The binder covers a patch of strands and loops on its target, an acyltransferase from Flavobacteriales (the sequence may be one domain of it). An exposed tryptophan and several tyrosines give this surface its aromatic character. Small residues and open backbone lie around them, and a lysine adds positive charge at one edge. No bench experiment stands behind these notes: structures and binding effects alike are a model's predictions.

Target sequence: MKTVLKALLGDLLYFLTKLVGYLYWNYKGVRITFSCQVAMKAKIAKGCVFTGNSIITEYAEIGAYTYGHNVNINNATLGSYCSLGPDVKIGLDEHPLDKESTHPHFYQKITQNRSIIQDHVWIGTNSVILCGVKIFEHSVIAAGAVVKHDVETRTIVGGVPAQFLKRI

Starting binder sequence: SDRLLLASFRDERTHLEYRGDEAREMILAVLEAISEQRAGQAGDPVTRAFLEYSAEIQRMLREGASNEAVLATFDRAIARLRELLAAQ

Structure prediction before any mutation:
């Protein structure tokens, strides 16, 4: 009986936490669906839209009017007007797992190895952007790509690992 | 592989829907790049259908077809690729 009650109370707390995050972000002008898990400590500018089961951690910084569906964004800075296809994963290869992650030195180390995505970048379905990669403005990552190296402005890359395809 | 072609059409359709007229030039460039990369694989039915619809959409974009018309063509392309993928 008490074990079942503790489980129900834990589920209620989880639900309330999601409700608070949902209300918080929609109030801030960042549209998310209830299924998303978007940390309130994340830095997300107005006009963004995240749907499905998107996960955005406290380490993420995202500029205005960027959208995604089922995206997973961690150790990354994204610009404004980025278009993220379904199931895009950015900056996941480094993630703090314990209380050490709140230490200032560890936080500095994590942020120094961020993925940096500039404004107006398109990232296609199922693409993965590794930590430490810089993607310059107006670039396109084709669907299914794994980006391990910097991407120059106004280029299209694709494949595993991503390679140059075309200059726009 | 072949599912990535379907994903590419879905991605570009969504981009046109969200960004409208300002997306047209980049969509054209993306479709050109993927079509060039896949041109040697036209024997595969899914790739052949992709290349045919991609060429039609590229022509529509160059000729100034409306966003509604281009979206409708994307929808037909997506439906066709889904059908061919299901037959495999």
């Amino acid at each position: 009986m008490k074990t079942v009650l503790k489980a129900l109370l834990g589920d209620l707390l989880y639900f309330l936490t999601k409700l608070v995050g949902y209300l918080y972000w929609n109030y801030k002008g960042v549209r998310i669906t209830f299924s998303c898990q978007v940390a309130m400590k994340a830095k997300i500018a107005k006009g963004c839209v995240f749907t499905g089961n998107s996960i955005i951690t406290e380490y993420a910084e995202i500029g205005a009017y960027t959208y995604g569906h089922n995206v997973n964004i961690n150790n990354a800075t994204l610009g404004s007007y980025c278009s993220l296809g379904p199931d895009v994963k950015i900056g996941l290869d480094e993630h703090p797992l314990d209380k050490e992650s709140t230490h200032p030195h560890f936080y500095q180390k994590i942020t120094q190895n961020r993925s940096i995505i500039q404004d107006h970048v398109w990232i296609g379905t199922n693409s993965v952007i590794l930590c430490g990669v810089k993607i310059f403005e107006h670039s396109v990552i084709a669907a299914g790509a794994v980006v391990k190296h910097d991407v120059e402005t106004r280029t299209i890359v694709g494949g595993v690992p991503a390679q140059f395809l075309k200059r726009i | 592989s072949d599912r990535l072609l379907l994903a590419s059409f879905r991605d570009e359709r969504t981009h046109l829907e969200y960004r409208g007229d300002e997306a047209r030039e980049m969509i054209l460039a993306v479709l050109e790049a993927i079509s060039e990369q896949r041109a040697g694989q036209a024997g595969d039915p899914v790739t052949r259908a992709f290349l045919e619809y991609s060429a039609e959409i590229q022509r529509m974009l160059r000729e100034g077809a409306s966003n509604e018309a281009v979206l409708a063509t994307f929808d037909r392309a997506i439906a066709r690729l889904r059908e061919l993928l299901a037959a495999q």

The binder is an 88-residue minibinder that meets the target through its first two helices. On helix 1, the binder's Asp11 hydrogen-bonds to target Thr125, both side chain and backbone, while Arg19 reaches the loop from target Tyr81 to Ser83. On helix 2, the binder's Met26 and Ile27 rest against target Trp122, and Glu36 forms a salt bridge with target Lys166. This design is the first incumbent.

The first candidate carries three replacements: phenylalanine in place of Tyr18, glycine in place of Arg19 and valine in place of Ala23. In the incumbent, Tyr18 lies against target Tyr67. Arg19 hydrogen-bonds to the backbone of target Tyr65, Tyr81 and Cys82 and to Ser83, and Ala23 touches target Trp122. Predicted verdict: a severely impaired binder. The model cannot place any of the three new residues with confidence, and the incumbent stays. Glycine has no side chain to replace arginine's hydrogen bonds, which probably hurts, but the three changes came together and their shares cannot be separated.

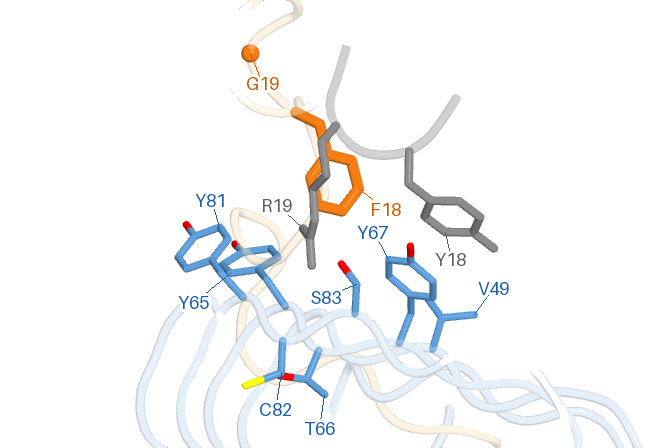
Close-up of phenylalanine in place of Tyr18 and glycine in place of Arg19, laid onto the earlier design's pose, with the old side chains gray, the new ones orange and target residues, including Tyr65, Tyr67, Tyr81 and Ser83, blue. Here and below, any dashes link polar atoms that lie close in one sampled model; some don't hold up in repeat predictions, and the text doesn't count them.

The next candidate has asparagine in place of Glu32, a helix 2 residue that only grazes target Lys166. The affinity conferred by this replacement is predicted to trail far behind that of the incumbent, which is kept. Asn32 does form a hydrogen bond with target Lys166, and binder Leu4 and Met26 gain contacts with target Gly144 and Ile168. The likely cost is charge: asparagine is neutral, and a lysine is better matched by an acid.

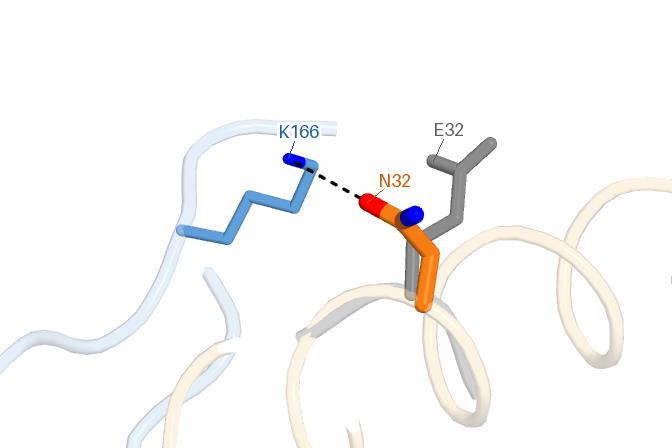
Close-up of asparagine in place of Glu32, with target Lys166.

Now Arg19 is tested alone, with glutamine in its place. The arginine being removed is the one that hydrogen-bonds along the target's Tyr65 and Tyr81 to Ser83 loops. In this binder, the replacement is predicted to boost binding, and the candidate becomes the new incumbent. Gln19 now rests against target Trp122, and the arginine's hydrogen bonds are no longer seen. Binder Leu4 and Met26 pick up target Gly144 and Ile168, while Thr14 eases away from target Tyr67. The contacts alone would not foretell a gain; one inference is that a neutral polar group is cheaper to bury here than a charged one.

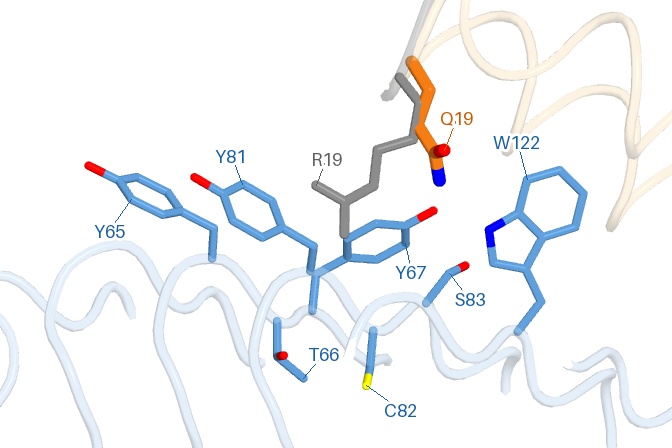
Close-up of glutamine in place of Arg19, with target Tyr65, Tyr67, Tyr81, Cys82, Ser83 and Trp122.

The next replacement is lysine in place of Arg13, a helix 1 residue with no lasting contact with the target. It is predicted to make binding much weaker, so the incumbent stays. Lys13 has no reliably modelled position. Both side chains are positively charged and neither is seen to engage the target, so the contacts do not explain this result.

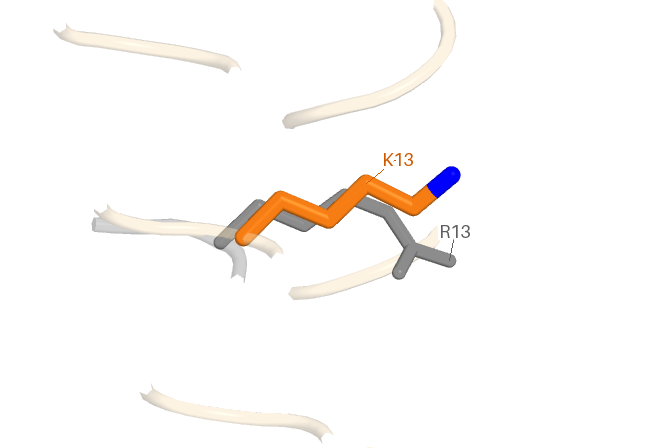
Close-up of lysine in place of Arg13, where no target residue is close enough to be drawn.

Arginine in place of Glu12 comes next. Glu12 sits on helix 1 and makes only marginal contact with target Trp122. The replacement is predicted to render the binder far less potent than the incumbent, which remains. Arg12 makes the same marginal contact with target Trp122. The visible loss is elsewhere, where binder Glu32 no longer lies against target Lys166. Why a change at position 12 should carry that far is not clear from the contacts.

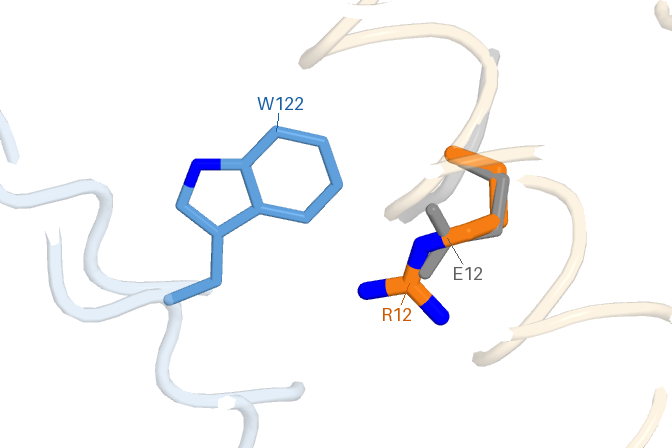
Close-up of arginine in place of Glu12, with target Trp122.

The next candidate puts aspartate in place of Thr14, which lightly touches target Tyr67 from helix 1. Predicted verdict: an impaired binder, by a plain margin rather than a large one. The incumbent is unchanged. Asp14 still meets target Tyr67 only lightly. Around it, binder Gln19 and Ala23 lose target Trp122, while Glu12 and Val30 gain it. A likely reason is that a negative charge suits the neighborhood of an aromatic ring less well than threonine does.

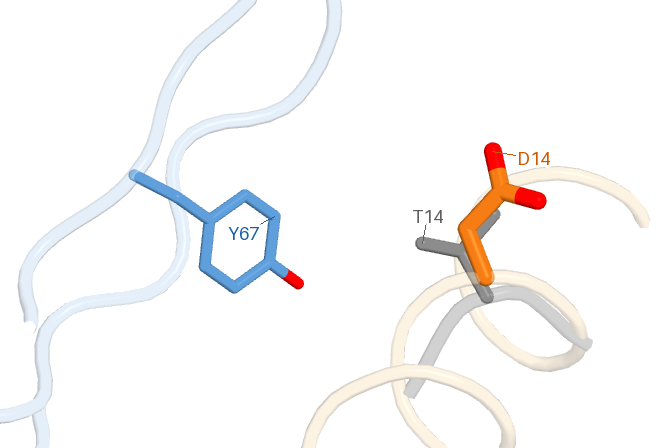
Close-up of aspartate in place of Thr14, with target Tyr67.

On helix 2, tyrosine now takes the place of Ile34, which has no steady contact with the target. The affinity conferred by this replacement is predicted to fall far short of the incumbent's, and the incumbent is retained. The model gives Tyr34 no dependable position. Tyrosine is much larger than isoleucine, and may not be accommodated among the side chains now around it.

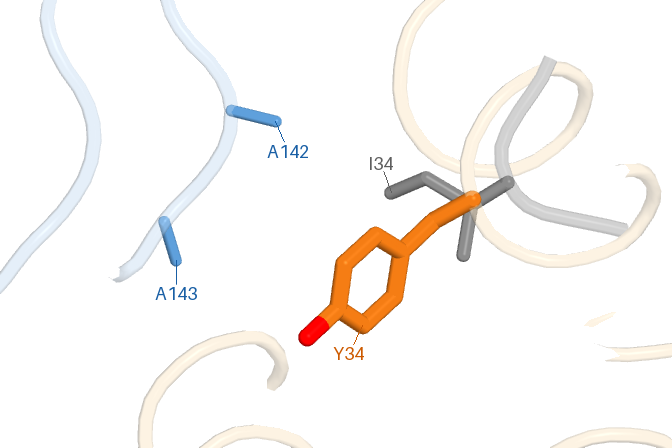
Close-up of tyrosine in place of Ile34, with target Ala142 and Ala143.

Phenylalanine in place of Glu36 follows. The glutamate forms a salt bridge with target Lys166. In this binder, the replacement is predicted to reduce binding greatly, and the incumbent holds. Phe36 cannot be placed with confidence. Phenylalanine has no negative charge to pair with the lysine, which is the probable reason.

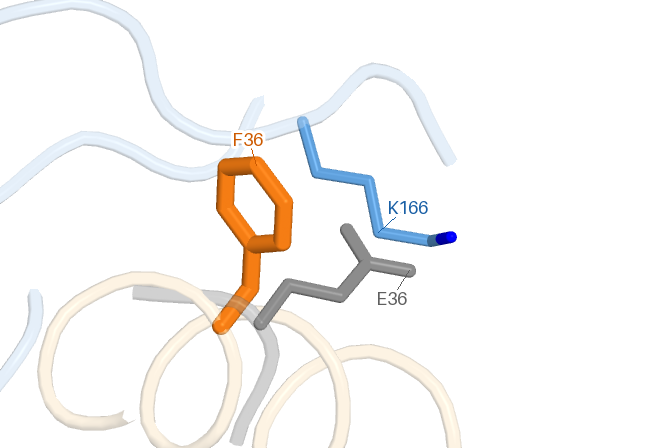
Close-up of phenylalanine in place of Glu36, with target Lys166.

Glutamate in place of Asp11 keeps the charge and lengthens the side chain. Asp11 lies against target Gly124 and Thr125 and hydrogen-bonds to both the backbone and the side chain of Thr125. The replacement is predicted to make binding much weaker, and the incumbent stays. No trustworthy position emerges for Glu11. Since the charge is the same, the extra length is the likely problem at so closely held a site.

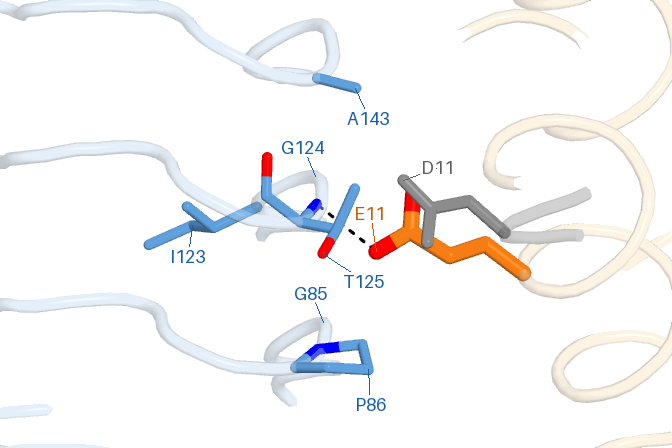
Close-up of glutamate in place of Asp11, with target Gly85, Pro86, Gly124, Thr125 and Ala143.

Position 14 returns, this time with glycine in place of Thr14 and its light contact with target Tyr67. The replacement is predicted to render the binder far less potent than the incumbent, which is kept. The pose around Gly14 is unsettled. Glycine leaves no side chain to meet the target's tyrosine, a plausible though partial explanation given how slight the original contact is.

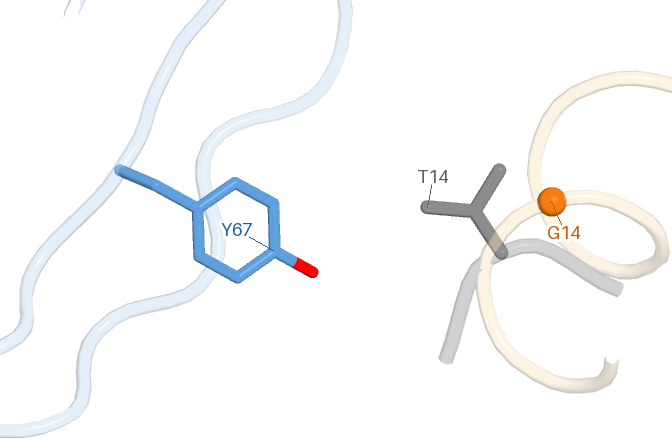
Close-up of glycine in place of Thr14, with target Tyr67.

Near the start of helix 1, tyrosine goes in place of Leu4, which lies against target Ala143 and Gly144. Predicted verdict: a severely impaired binder, and no change of incumbent. The model does not commit to a position for Tyr4. The target residues here are small and closely approached, so the bulk of tyrosine is the likely difficulty.

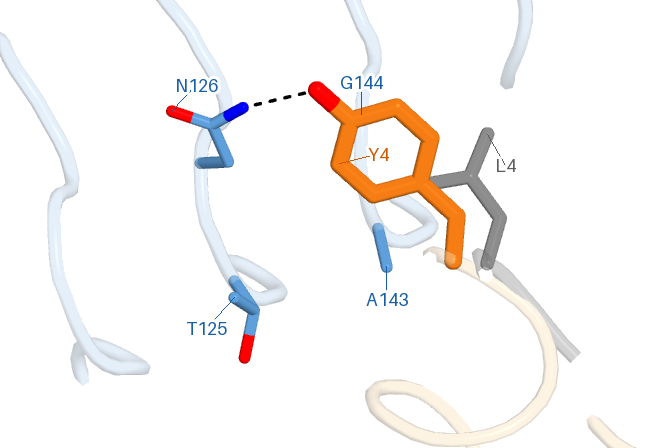
Close-up of tyrosine in place of Leu4, with target Thr125, Asn126, Ala143 and Gly144.

The next candidate combines isoleucine in place of Thr14, arginine in place of Met26 and arginine in place of Glu32. Thr14 touches target Tyr67 lightly, Met26 lies against target Trp122 and Ile168, and Glu32 forms a salt bridge with target Lys166. The affinity conferred by the trio is predicted to trail the incumbent's by a wide margin, so the incumbent stays. None of the three new residues is placed reliably. Arg32 would bring positive charge toward a positive lysine, which is probably unfavorable, but the blame cannot be divided among the three.

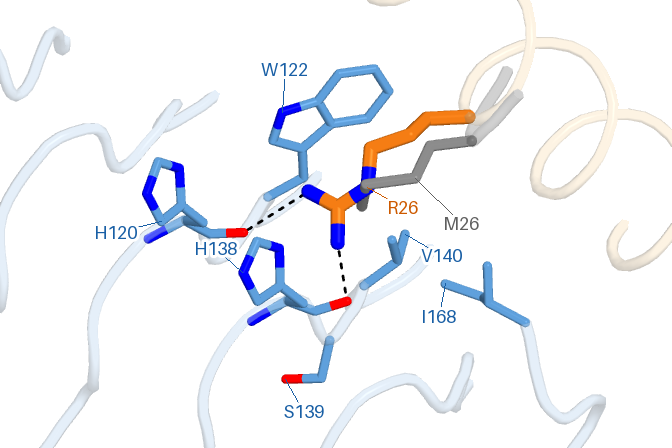
Close-up of arginine in place of Met26, with target His120, Trp122, His138, Ser139, Val140 and Ile168.

Another triple follows, all on helix 2: glutamine in place of Met26, alanine in place of Val30 and tyrosine in place of Ile34. Met26 touches target Trp122 and Ile168, Val30 touches target Val140, and Ile34 has no steady partner. In this binder, the three together are predicted to boost binding strongly, and the candidate becomes the new incumbent. Gln26 hydrogen-bonds to the backbone of target His120 and His138 while lying against Trp122 and Val140. Ala30 meets target Trp122, and Tyr34 reaches target Ala142. On helix 1, the backbone of binder His15 now hydrogen-bonds to target Tyr67. Glutamine can satisfy exposed backbone groups as methionine cannot, which may contribute. Tyr34 alone did poorly in the earlier incumbent, so its value seems to depend on its companions, and no single change can claim the gain.

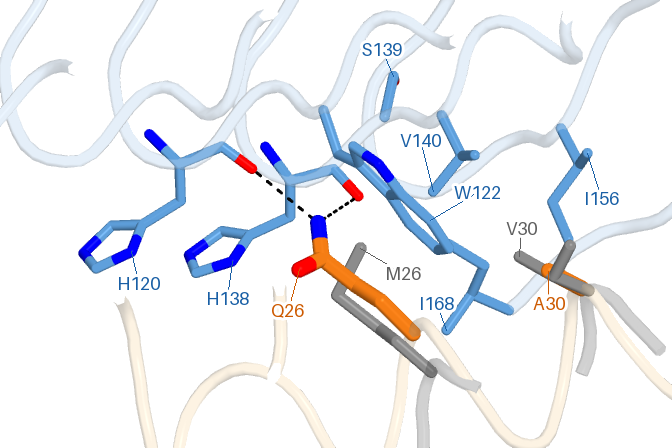
Close-up of glutamine in place of Met26 and alanine in place of Val30, with target His120, Trp122, His138, Ser139, Val140, Ile156 and Ile168.

Serine in place of His15 is next. In the new incumbent, His15 hydrogen-bonds to target Ser83, lies against Ser83 and Trp122, and makes its backbone hydrogen bond to Tyr67. The replacement is predicted to make binding much weaker, so the incumbent stays. Ser15 has no settled position. Serine is small and lacks an aromatic ring, so it probably cannot fill the histidine's place beside the target's tryptophan.

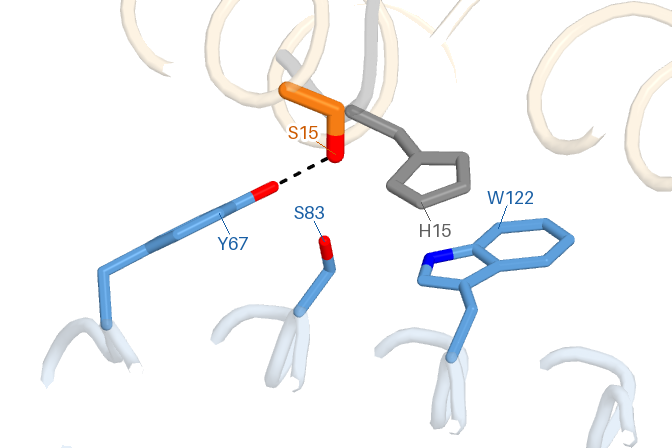
Close-up of serine in place of His15, with target Tyr67, Ser83 and Trp122.

Position 12 is revisited with glycine in place of Glu12, which now lies against target Trp122. The replacement is predicted to render the binder more potent than the incumbent, by a plain margin, and this candidate takes over. Gly12 keeps only a faint contact with target Trp122, while neighboring Asp11 now touches that tryptophan as well. A reasonable inference is that a charged side chain gains little beside this aromatic ring, and that removing it lets the helix sit more comfortably.

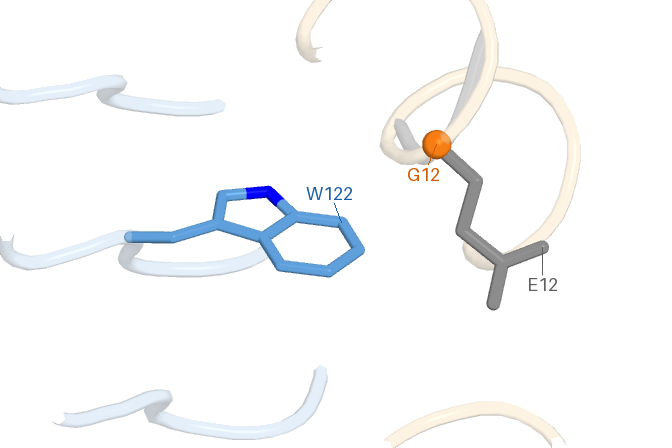
Close-up of glycine in place of Glu12, with target Trp122.

The next candidate has asparagine in place of Leu4, which lies against target Ala143. Predicted verdict: an equivalent binder, so the incumbent is retained. Asn4 makes slight contact with target Ala143 and Gly144. Asparagine is close to leucine in size, which may be why this spot accepts it despite its polarity.

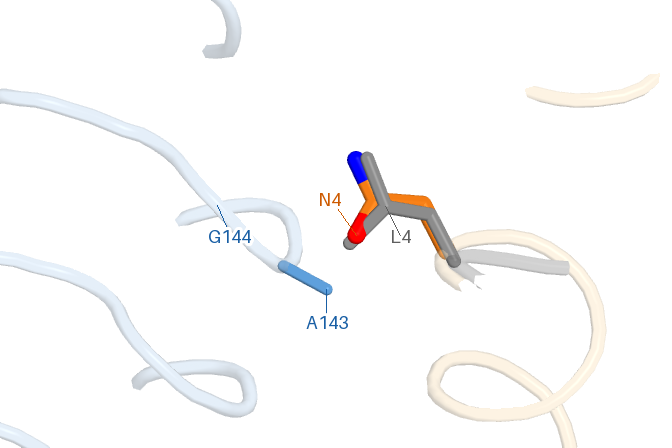
Close-up of asparagine in place of Leu4, with target Ala143 and Gly144.

Aspartate in place of Glu32 shortens an acid that lies against target Lys166 and forms a salt bridge with it. The affinity conferred by this replacement is predicted to equal that of the incumbent, which stays. Asp32 keeps both the contact and the salt bridge. Binder Ala29 gains contact with target Lys166, while Glu36 loses its own salt bridge there. The preserved negative charge probably explains the even result.

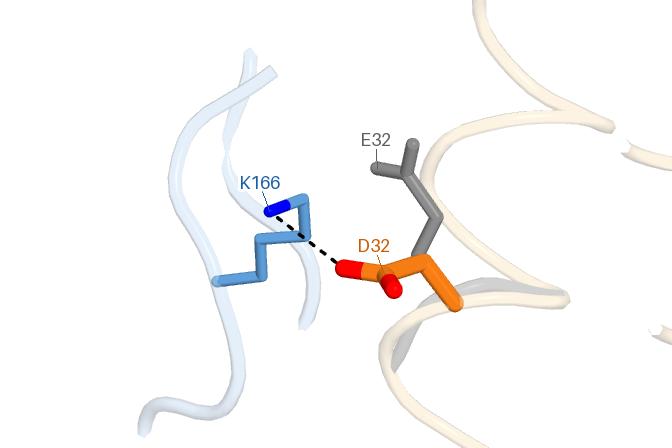
Close-up of aspartate in place of Glu32, with target Lys166.

The best design is therefore the incumbent with Gly12, Gln19, Gln26, Ala30 and Tyr34, predicted to bind far better than the starting binder.

Final binder sequence: SDRLLLASFRDGRTHLEYQGDEAREQILAALEAYSEQRAGQAGDPVTRAFLEYSAEIQRMLREGASNEAVLATFDRAIARLRELLAAQ

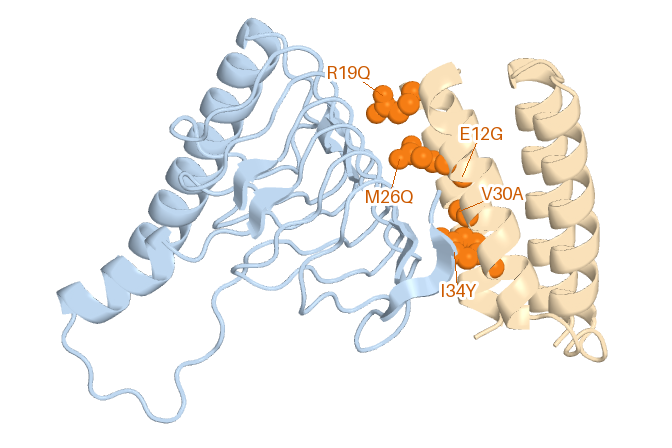
The whole final complex, with the target pale blue, the binder pale orange and the side chains that differ from the start shown as orange spheres.

Taken together, the predictions favor a binder that meets this target's aromatic center with close-fitting, mostly uncharged groups and its lysine edge with acids. On helix 1, position 11 wants aspartate, held by target Thr125; the longer glutamate is disfavored. Position 15 wants histidine, beside target Ser83 and Trp122, rather than small serine. Position 14 favors threonine near target Tyr67, since aspartate and glycine both do worse. Position 19 favors glutamine over arginine, and in the final model it hydrogen-bonds to target Ser83 and the backbone of Tyr65. Position 12, close to target Trp122, does best with glycine and worst with arginine. Position 4 accepts leucine or asparagine against target Ala143, but not bulky tyrosine.

On helix 2, glutamine at 26, alanine at 30 and tyrosine at 34 are favored as a set, with the caution that tyrosine at 34 fails without the other two. Positions 32 and 36 face target Lys166. At 32, either acid serves and neutral asparagine does not; at 36, glutamate is favored over phenylalanine. Position 13 is a reminder of the limits of such reading: arginine is preferred to lysine there, though no contact with the target shows why.